The site on this GntR family transcriptional regulator from Chloroflexota posed a mixed chemical problem. Its mostly helical surface set leucines and methionines among acidic, basic and neutral polar side chains, so a binder had to cover greasy patches without burying polar groups unpartnered. All structures and binding effects described here came from modelling, and experiments might show something different.

Target sequence: MRGRSMEAEFDPNQPIYLQIMQRLCSQILRGDYAPGDKLPSLVDAGLQFNVNHNTIARVYMELARQRIVEAKRGEGTFVTEDRSVLEALHHSMRDSLMENIFTEMDRLGYSTEEMNASFQEYIRRKSQTANLPKENHS

Starting nanobody: QVQLVESGGGLVQAGGSLRLSCAASGSISGINLMGWYRQAPGKERELVAAILTLSGKTYYADSVKGRFTISRDNAKNTVYLQMNSLKPEDTAVYYCAAFNYAPFLMYWGQGTQVTVSS

Modelled complex:
């Protein structure tokens, strides 16, 4: 099926439902789903991610256990309006990305001062060439 | 790969205090958020408190602000929940949880019972 989305590929070494959870959390944090927004139905999300709707049910159940989403009986599943939860999620994902960068640069032998200088230079170049919009991060 | 063991639950009178502990072992270097959730019978699990392992920034449910304090001992890989001014509505099973969200990793403890008598 050449016409199927290639963005749905999953790492075979990790459970698929955890990868879908990560993608949904990223969508929430970048604003594709705002606080209080309704998430796609189990069927629609199953089609979107090319997985069985039972996998989506597991994803929604686990996000609800963490209070990232709220199931409303007979109405669907909604992004939480709890700012503390969303802020913790946002900061945790940011810290995860920063730790990955630190770990990889440390393996290459960069000192922390060299890491800082390298990142500042990279950001400077990206801002000049892409004219990137400024985002508010708390 | 990460095991979480809670301790410190028990029976306490209203107005009393308890301190919960959660010891983490295993491949903990991938964990950057730890916290406490609780679930009373017939109710949904709810977040109580969370702490970022790097910065130490804390987050609290409104229902516990000013009464509960989350803290972490990095040397022992242990998270604590100091619960003061306990109320009967704090009665629940308390679960330690540890997360990383990129890549998504999540671990739950087995839970410890807290019962607050009036």

Numbering ran sequentially along each chain, not by an antibody scheme. Substitutions were always in the binder, and each variant was compared with the parent sequence, the best design up to that point.

The first variant, P103N, replaced a CDR3 proline that only grazed target Q14 and Q22. Think of it as a predicted downgrade to binding. No reliable pose emerged; with these neighbours, the loop may have depended on proline's stiffness.

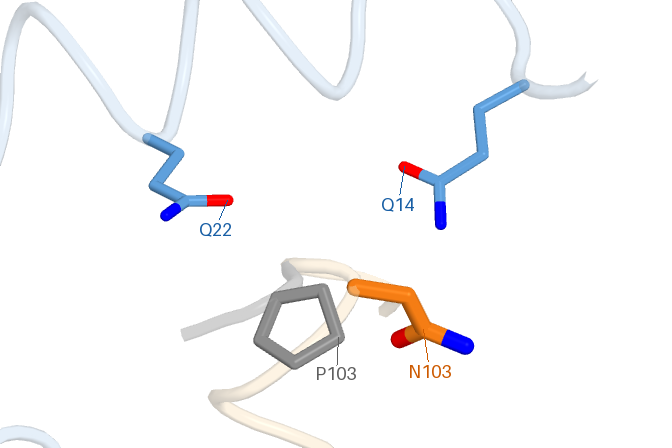
P103N overlaid on the parent's pose near target Q14 and Q22, with the old side chain gray, the new one orange and target residues blue. Each close-up shows one of several predicted models, with close polar atoms joined by dashes; the discussion ignores those that don't recur across predictions.

K57Y, Y101F, P103V and F104L came together. In CDR2, K57 had formed a salt bridge with target E87. In CDR3, Y101 had hydrogen-bonded to target Q66 and lain against L89, S92 and M93, while F104 covered target L18, M21, Q22 and C25. The variant was predicted to bind far less avidly than the parent. Its placement was uncertain, and the missing charge, missing hydroxyl or smaller hydrophobe could each have mattered.

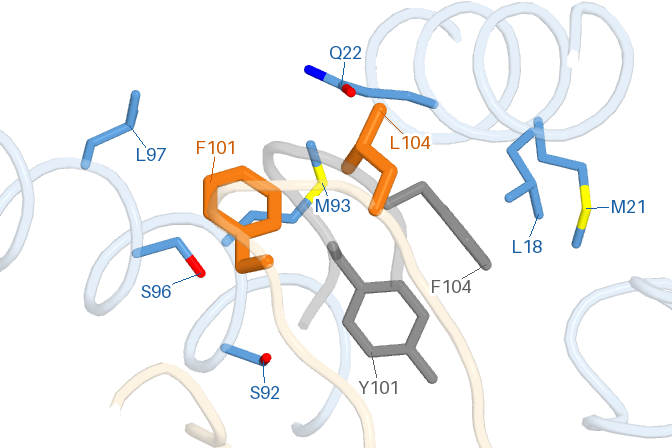
Y101F and F104L on the parent's pose, with target L18, M21, S92 and M93.

L33Y enlarged a CDR1 leucine that rested on target A88 and S92. With it introduced, binding was expected to weaken sharply. The model found no convincing pose, perhaps because a ring was too bulky so close to the helix.

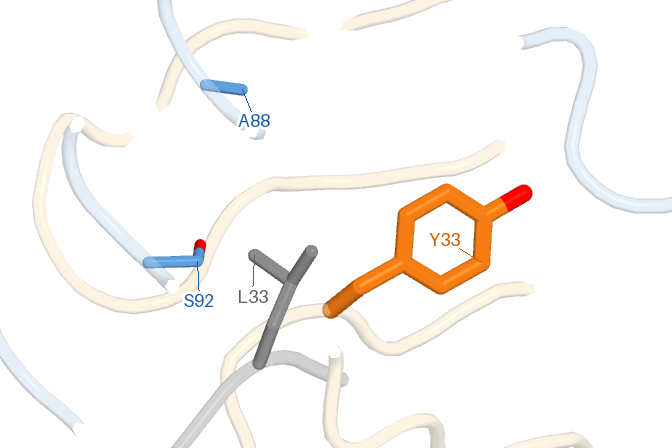
L33Y beside target A88 and S92.

The next variant combined L52A, L54V, P103G and M106D. In CDR2, L52 had sat against target H91 and S92, and L54 had brushed D95; in CDR3, M106 had contacted target M21 and E62. The set amounted to a large predicted downgrade, with no dependable pose. An aspartate near target E62 could have been repelled, though the other changes also removed bulk and rigidity.

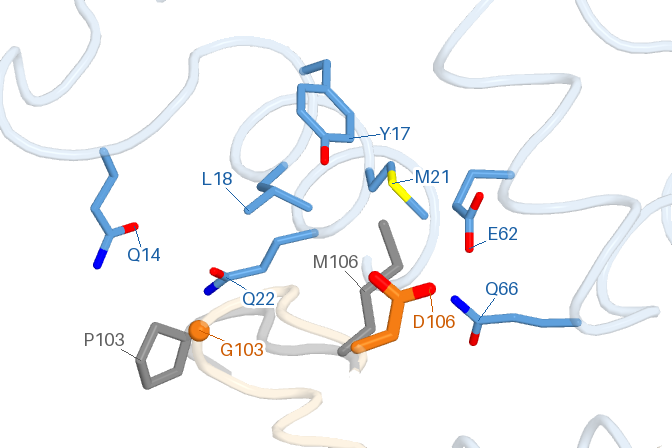
M106D and P103G on the parent's pose, near target Q14, M21 and E62.

L52I, Y59H, P103R and F104M followed, the newly altered position being CDR2's Y59, which lay over target E87 and A88 and hydrogen-bonded to H91. This variant was modelled as binding much less avidly. It could not be placed with confidence, so contacts offered no explanation.

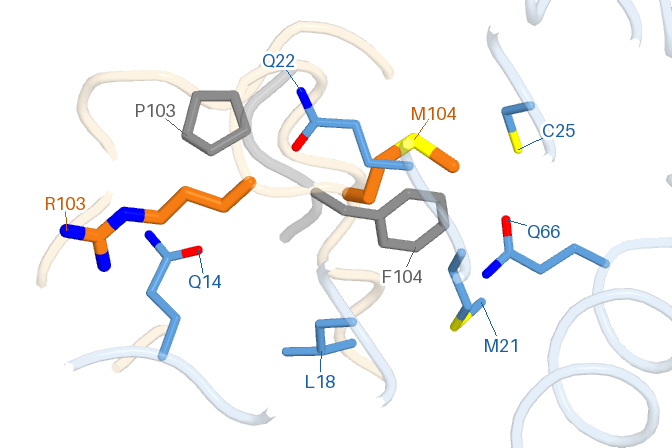
F104M and P103R on the parent's pose, near target Q14, L18 and M21.

K57R, P103N and F104M kept a positive charge opposite target E87 while changing the proline near Q14 and the ring on the L18 patch. If all three were introduced, binding was predicted to weaken. The pose was unresolved, and since P103N alone had also lost ground, the other two could not be judged.

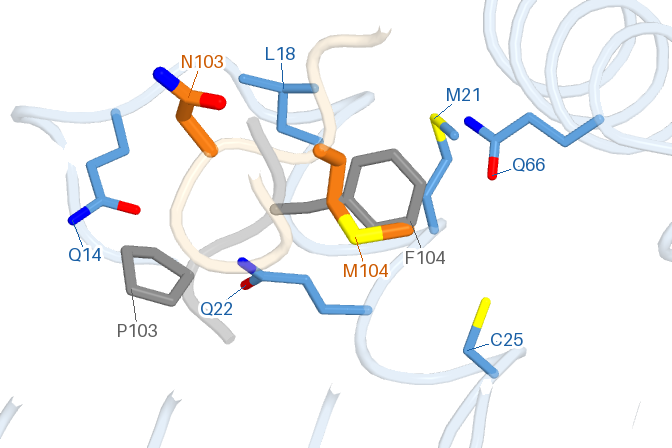
F104M and P103N with target Q14, L18, M21 and Q22.

L33F, L54I, Y59F and Y101V altered the leucines by target A88 and D95 and the tyrosines bonded to target H91 and Q66. Think of them as a major downgrade in predicted binding. No firm pose resulted; losing both hydroxyls and crowding position 33 were plausible causes.

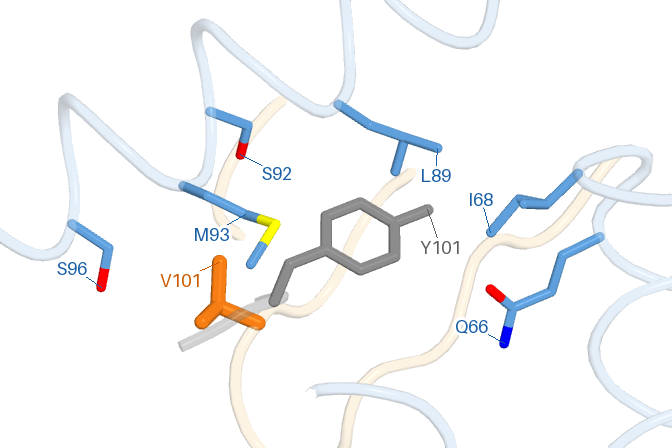
Y101V among target Q66, L89, S92 and M93.

N32G, L54F, Y101R and P103K removed CDR1's amide, which had hydrogen-bonded to target S92 and S96, and replaced the tyrosine on L89 and M93 along with two lightly engaged residues. The variant was expected to bind far less avidly. It lacked a trustworthy pose, and a charge on that nonpolar patch may have been one of several costs.

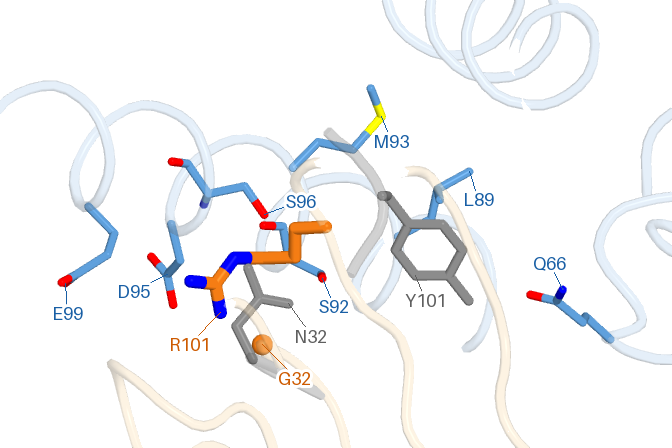
Y101R and N32G on the parent's pose, with target Q66, L89, S92 and S96.

Y101L changed only the tyrosine that spanned target Q66, L89, S92 and M93. On its introduction, computed binding weakened greatly and the pose became uncertain. Hydrophobicity alone apparently fell short, as leucine offered neither a flat ring nor a hydroxyl.

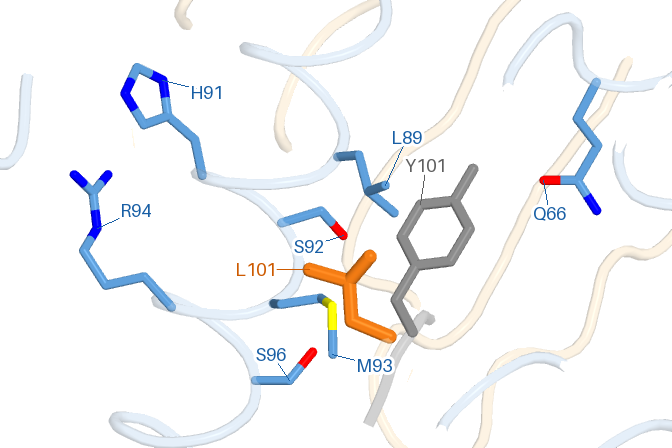
Y101L on the parent's pose, among target Q66, L89, S92 and M93.

A102G, P103N and M106S all lay in CDR3, where A102 had skimmed target Q22 and S96, P103 had grazed Q14 and Q22, and M106 had leaned on M21 and E62. Together they were a large predicted upgrade and became the parent sequence. The G102 backbone hydrogen-bonded to target S96 and S106 to target E62, while N103 made only faint contact. Binder L54 settled on target D95 and binder F104 reached M93, although N32 lost a hydrogen bond to target S92. A more pliable loop and a donor for the glutamate may have helped, but no substitution could be credited separately. Notably, P103N had been unfavorable by itself.

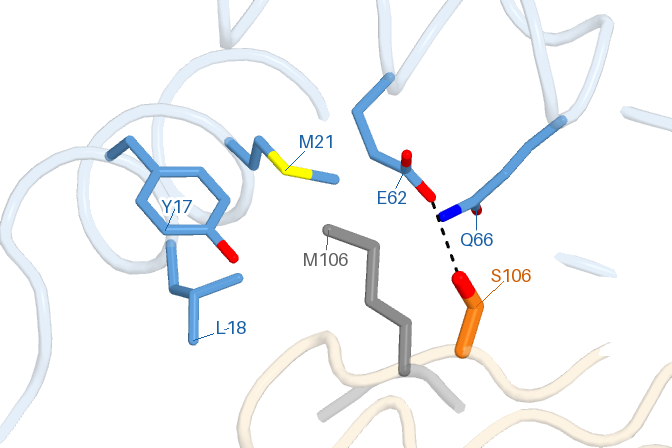
M106S with target L18, M21, E62 and Q66.

L54F, F99Y, G102P and F104L changed the residues contacting target D95, Q66, S96 and the M21 patch, respectively. The variant was predicted to bind much less avidly than the new parent. No secure pose was found. Proline, with no backbone NH and little freedom, may have disrupted the bond to target S96.

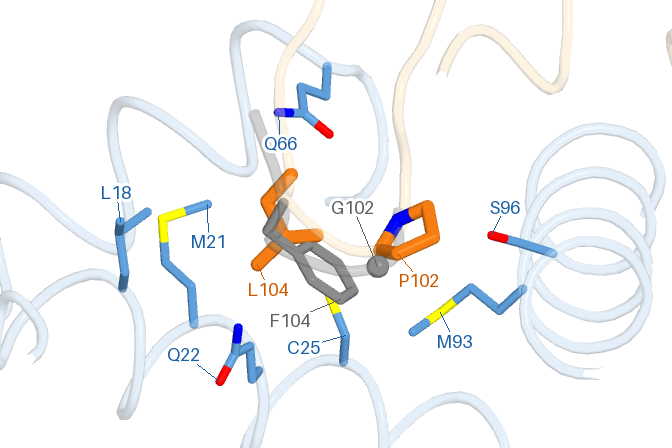
F104L and G102P near target M21, C25, M93 and S96.

G30F, F99M and L105M replaced a CDR1 glycine with no lasting contact and the CDR3 residues resting on target Q66 and L18. With these in place, binding was expected to fall steeply. The pose was unreliable, leaving the cause unknown.

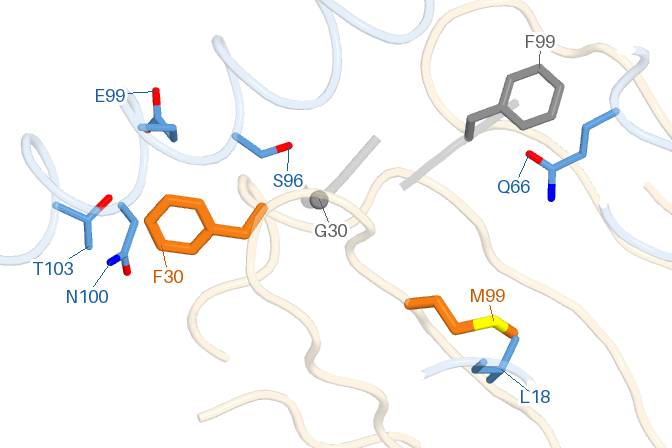
G30F and F99M with target L18, Q66, S96 and E99.

Y59D, F99K, Y101F and G102S altered the tyrosine over target E87, both rings at target Q66 and the glycine bonded to target S96. Think of this as another large predicted downgrade, without a settled pose. Placing an acid near target E87 was one possible liability among several.

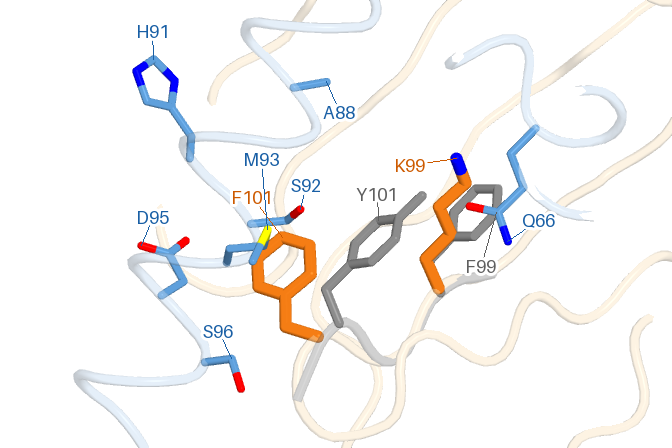
Y101F and F99K on the parent's pose, near target Q66, S92 and M93.

L54N put an amide in place of the leucine against target D95. This variant was predicted to bind more avidly and became the parent. The binder shifted, and N54 scarcely reached D95. Binder L33 gained target S84 and V85, binder L52 moved from H91 and S92 toward E87, and framework R45 left the like-charged target R65. The gain may have come from this repositioning, since the asparagine itself formed no new bond.

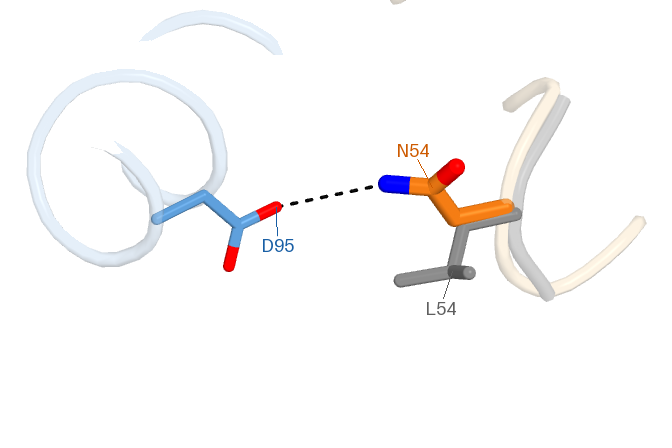
L54N near target D95, with the old binder laid onto the new pose.

L52R replaced the leucine now lying on target E87 and A88. If it was introduced, modelled binding weakened severely. No credible pose showed a salt bridge to the glutamate; arginine may have been too long or too polar for the space.

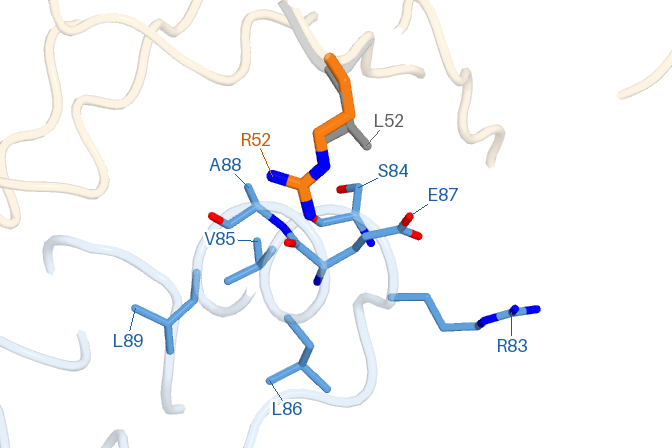
L52R on the parent's pose, near target E87 and A88.

I28T, N32Q, N54L and F104M came next. I28 had no stable contact, N32 only brushed target A88 and S92, and N54 brushed D95. F104 lay against target M21, Q22, C25, Q66 and I68, with a backbone hydrogen bond to Q66. The set was a predicted upgrade and was carried forward, reversing L54N. In a shifted pose, Q32 stretched along target S92, D95 and S96 and hydrogen-bonded to E99. The restored L54 met target D95, M104 covered target L18, M21 and Q22, and T28 stayed clear. Framework Y37 and E44 regained their bonds to target Q66 and R67. Glutamine's longer reach may have helped, though it was never tested alone.

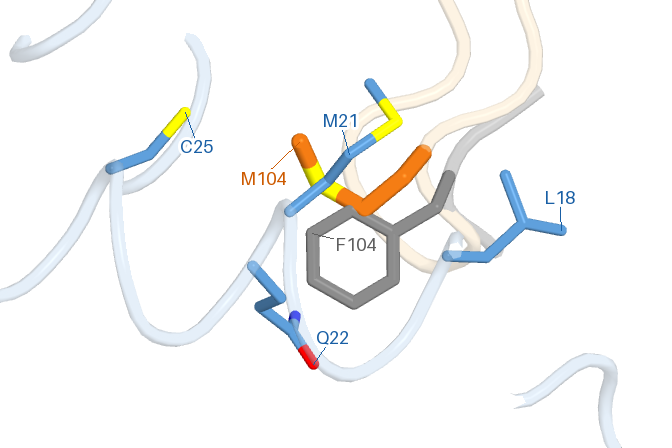
F104M with target L18, M21, Q22 and C25, the old binder laid onto the new pose.

L33F, L54G and Y59L changed the leucines on target A88 and D95 and the tyrosine bonded to target H91. The variant was expected to bind far less avidly. The binder moved: F33 landed on target R67, G54 held no steady contact, L59 just reached target R67 and D82, and Q32 left target D95 and S96. The combined changes seemed to have loosened the hold on that helix.

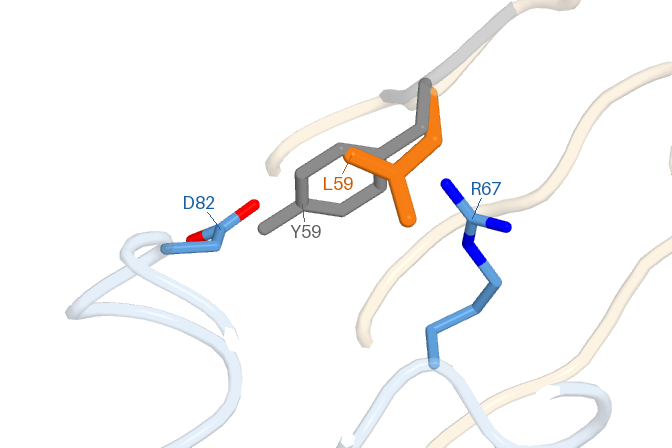
Y59L near target R67 and D82, with the old binder laid onto the new pose.

Y101S kept a hydroxyl but removed the ring lying on target L89, S92 and M93. With it introduced, predicted binding dropped heavily and no clear pose remained. Serine was probably too short either to cover that patch or to reach target Q66.

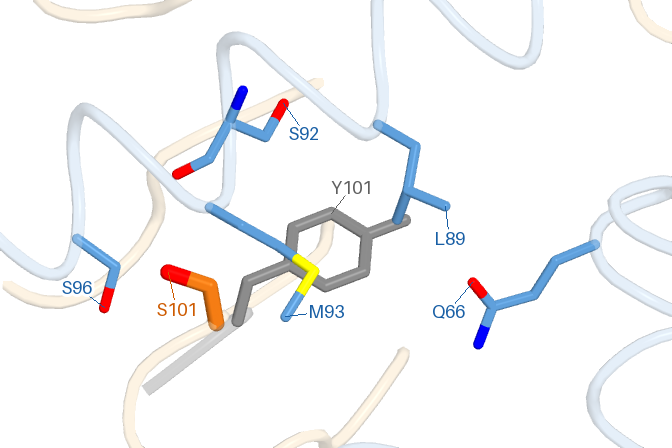
Y101S on the parent's pose, among target Q66, L89, S92 and M93.

The best design overall carried I28T, N32Q, A102G, P103N, F104M and M106S. It was predicted to bind far better than the start, with a confidently modelled interface.

Final sequence: QVQLVESGGGLVQAGGSLRLSCAASGSTSGIQLMGWYRQAPGKERELVAAILTLSGKTYYADSVKGRFTISRDNAKNTVYLQMNSLKPEDTAVYYCAAFNYGNMLSYWGQGTQVTVSS

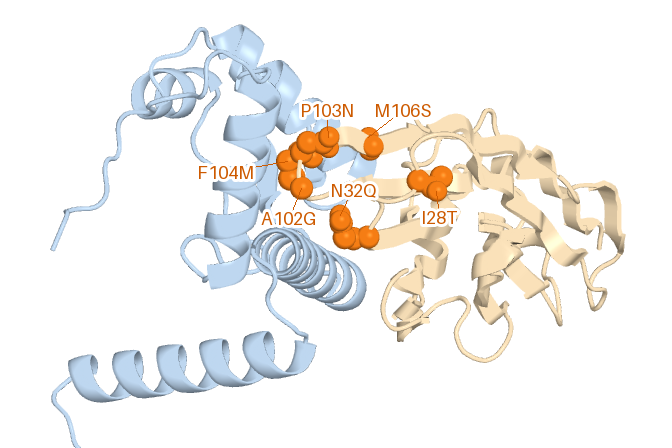
The final complex, with the target pale blue, the binder pale orange and side chains that differ from the start as orange spheres.

The predictions favored tyrosine at binder position 101, covering target L89 and M93 while bonding to Q66; leucine and serine each fared badly there. They favored nonpolar side chains at 104 and 105 over the target's L18 patch, leucines at 33 and 52 against the A88–S92 stretch, and tyrosine at 59 by target H91. Polar partners completed the interface: binder Q32 for target E99, the G102 backbone for S96, S106 for E62, and framework Y37 and E44 for Q66 and R67. The substitutions behind these contacts were supported only in combination, while position 54 accepted leucine or asparagine depending on context. The models argued against rings at 33, arginine at 52 and replacing P103 with asparagine on its own and, less certainly, against acids facing target E62 or E87.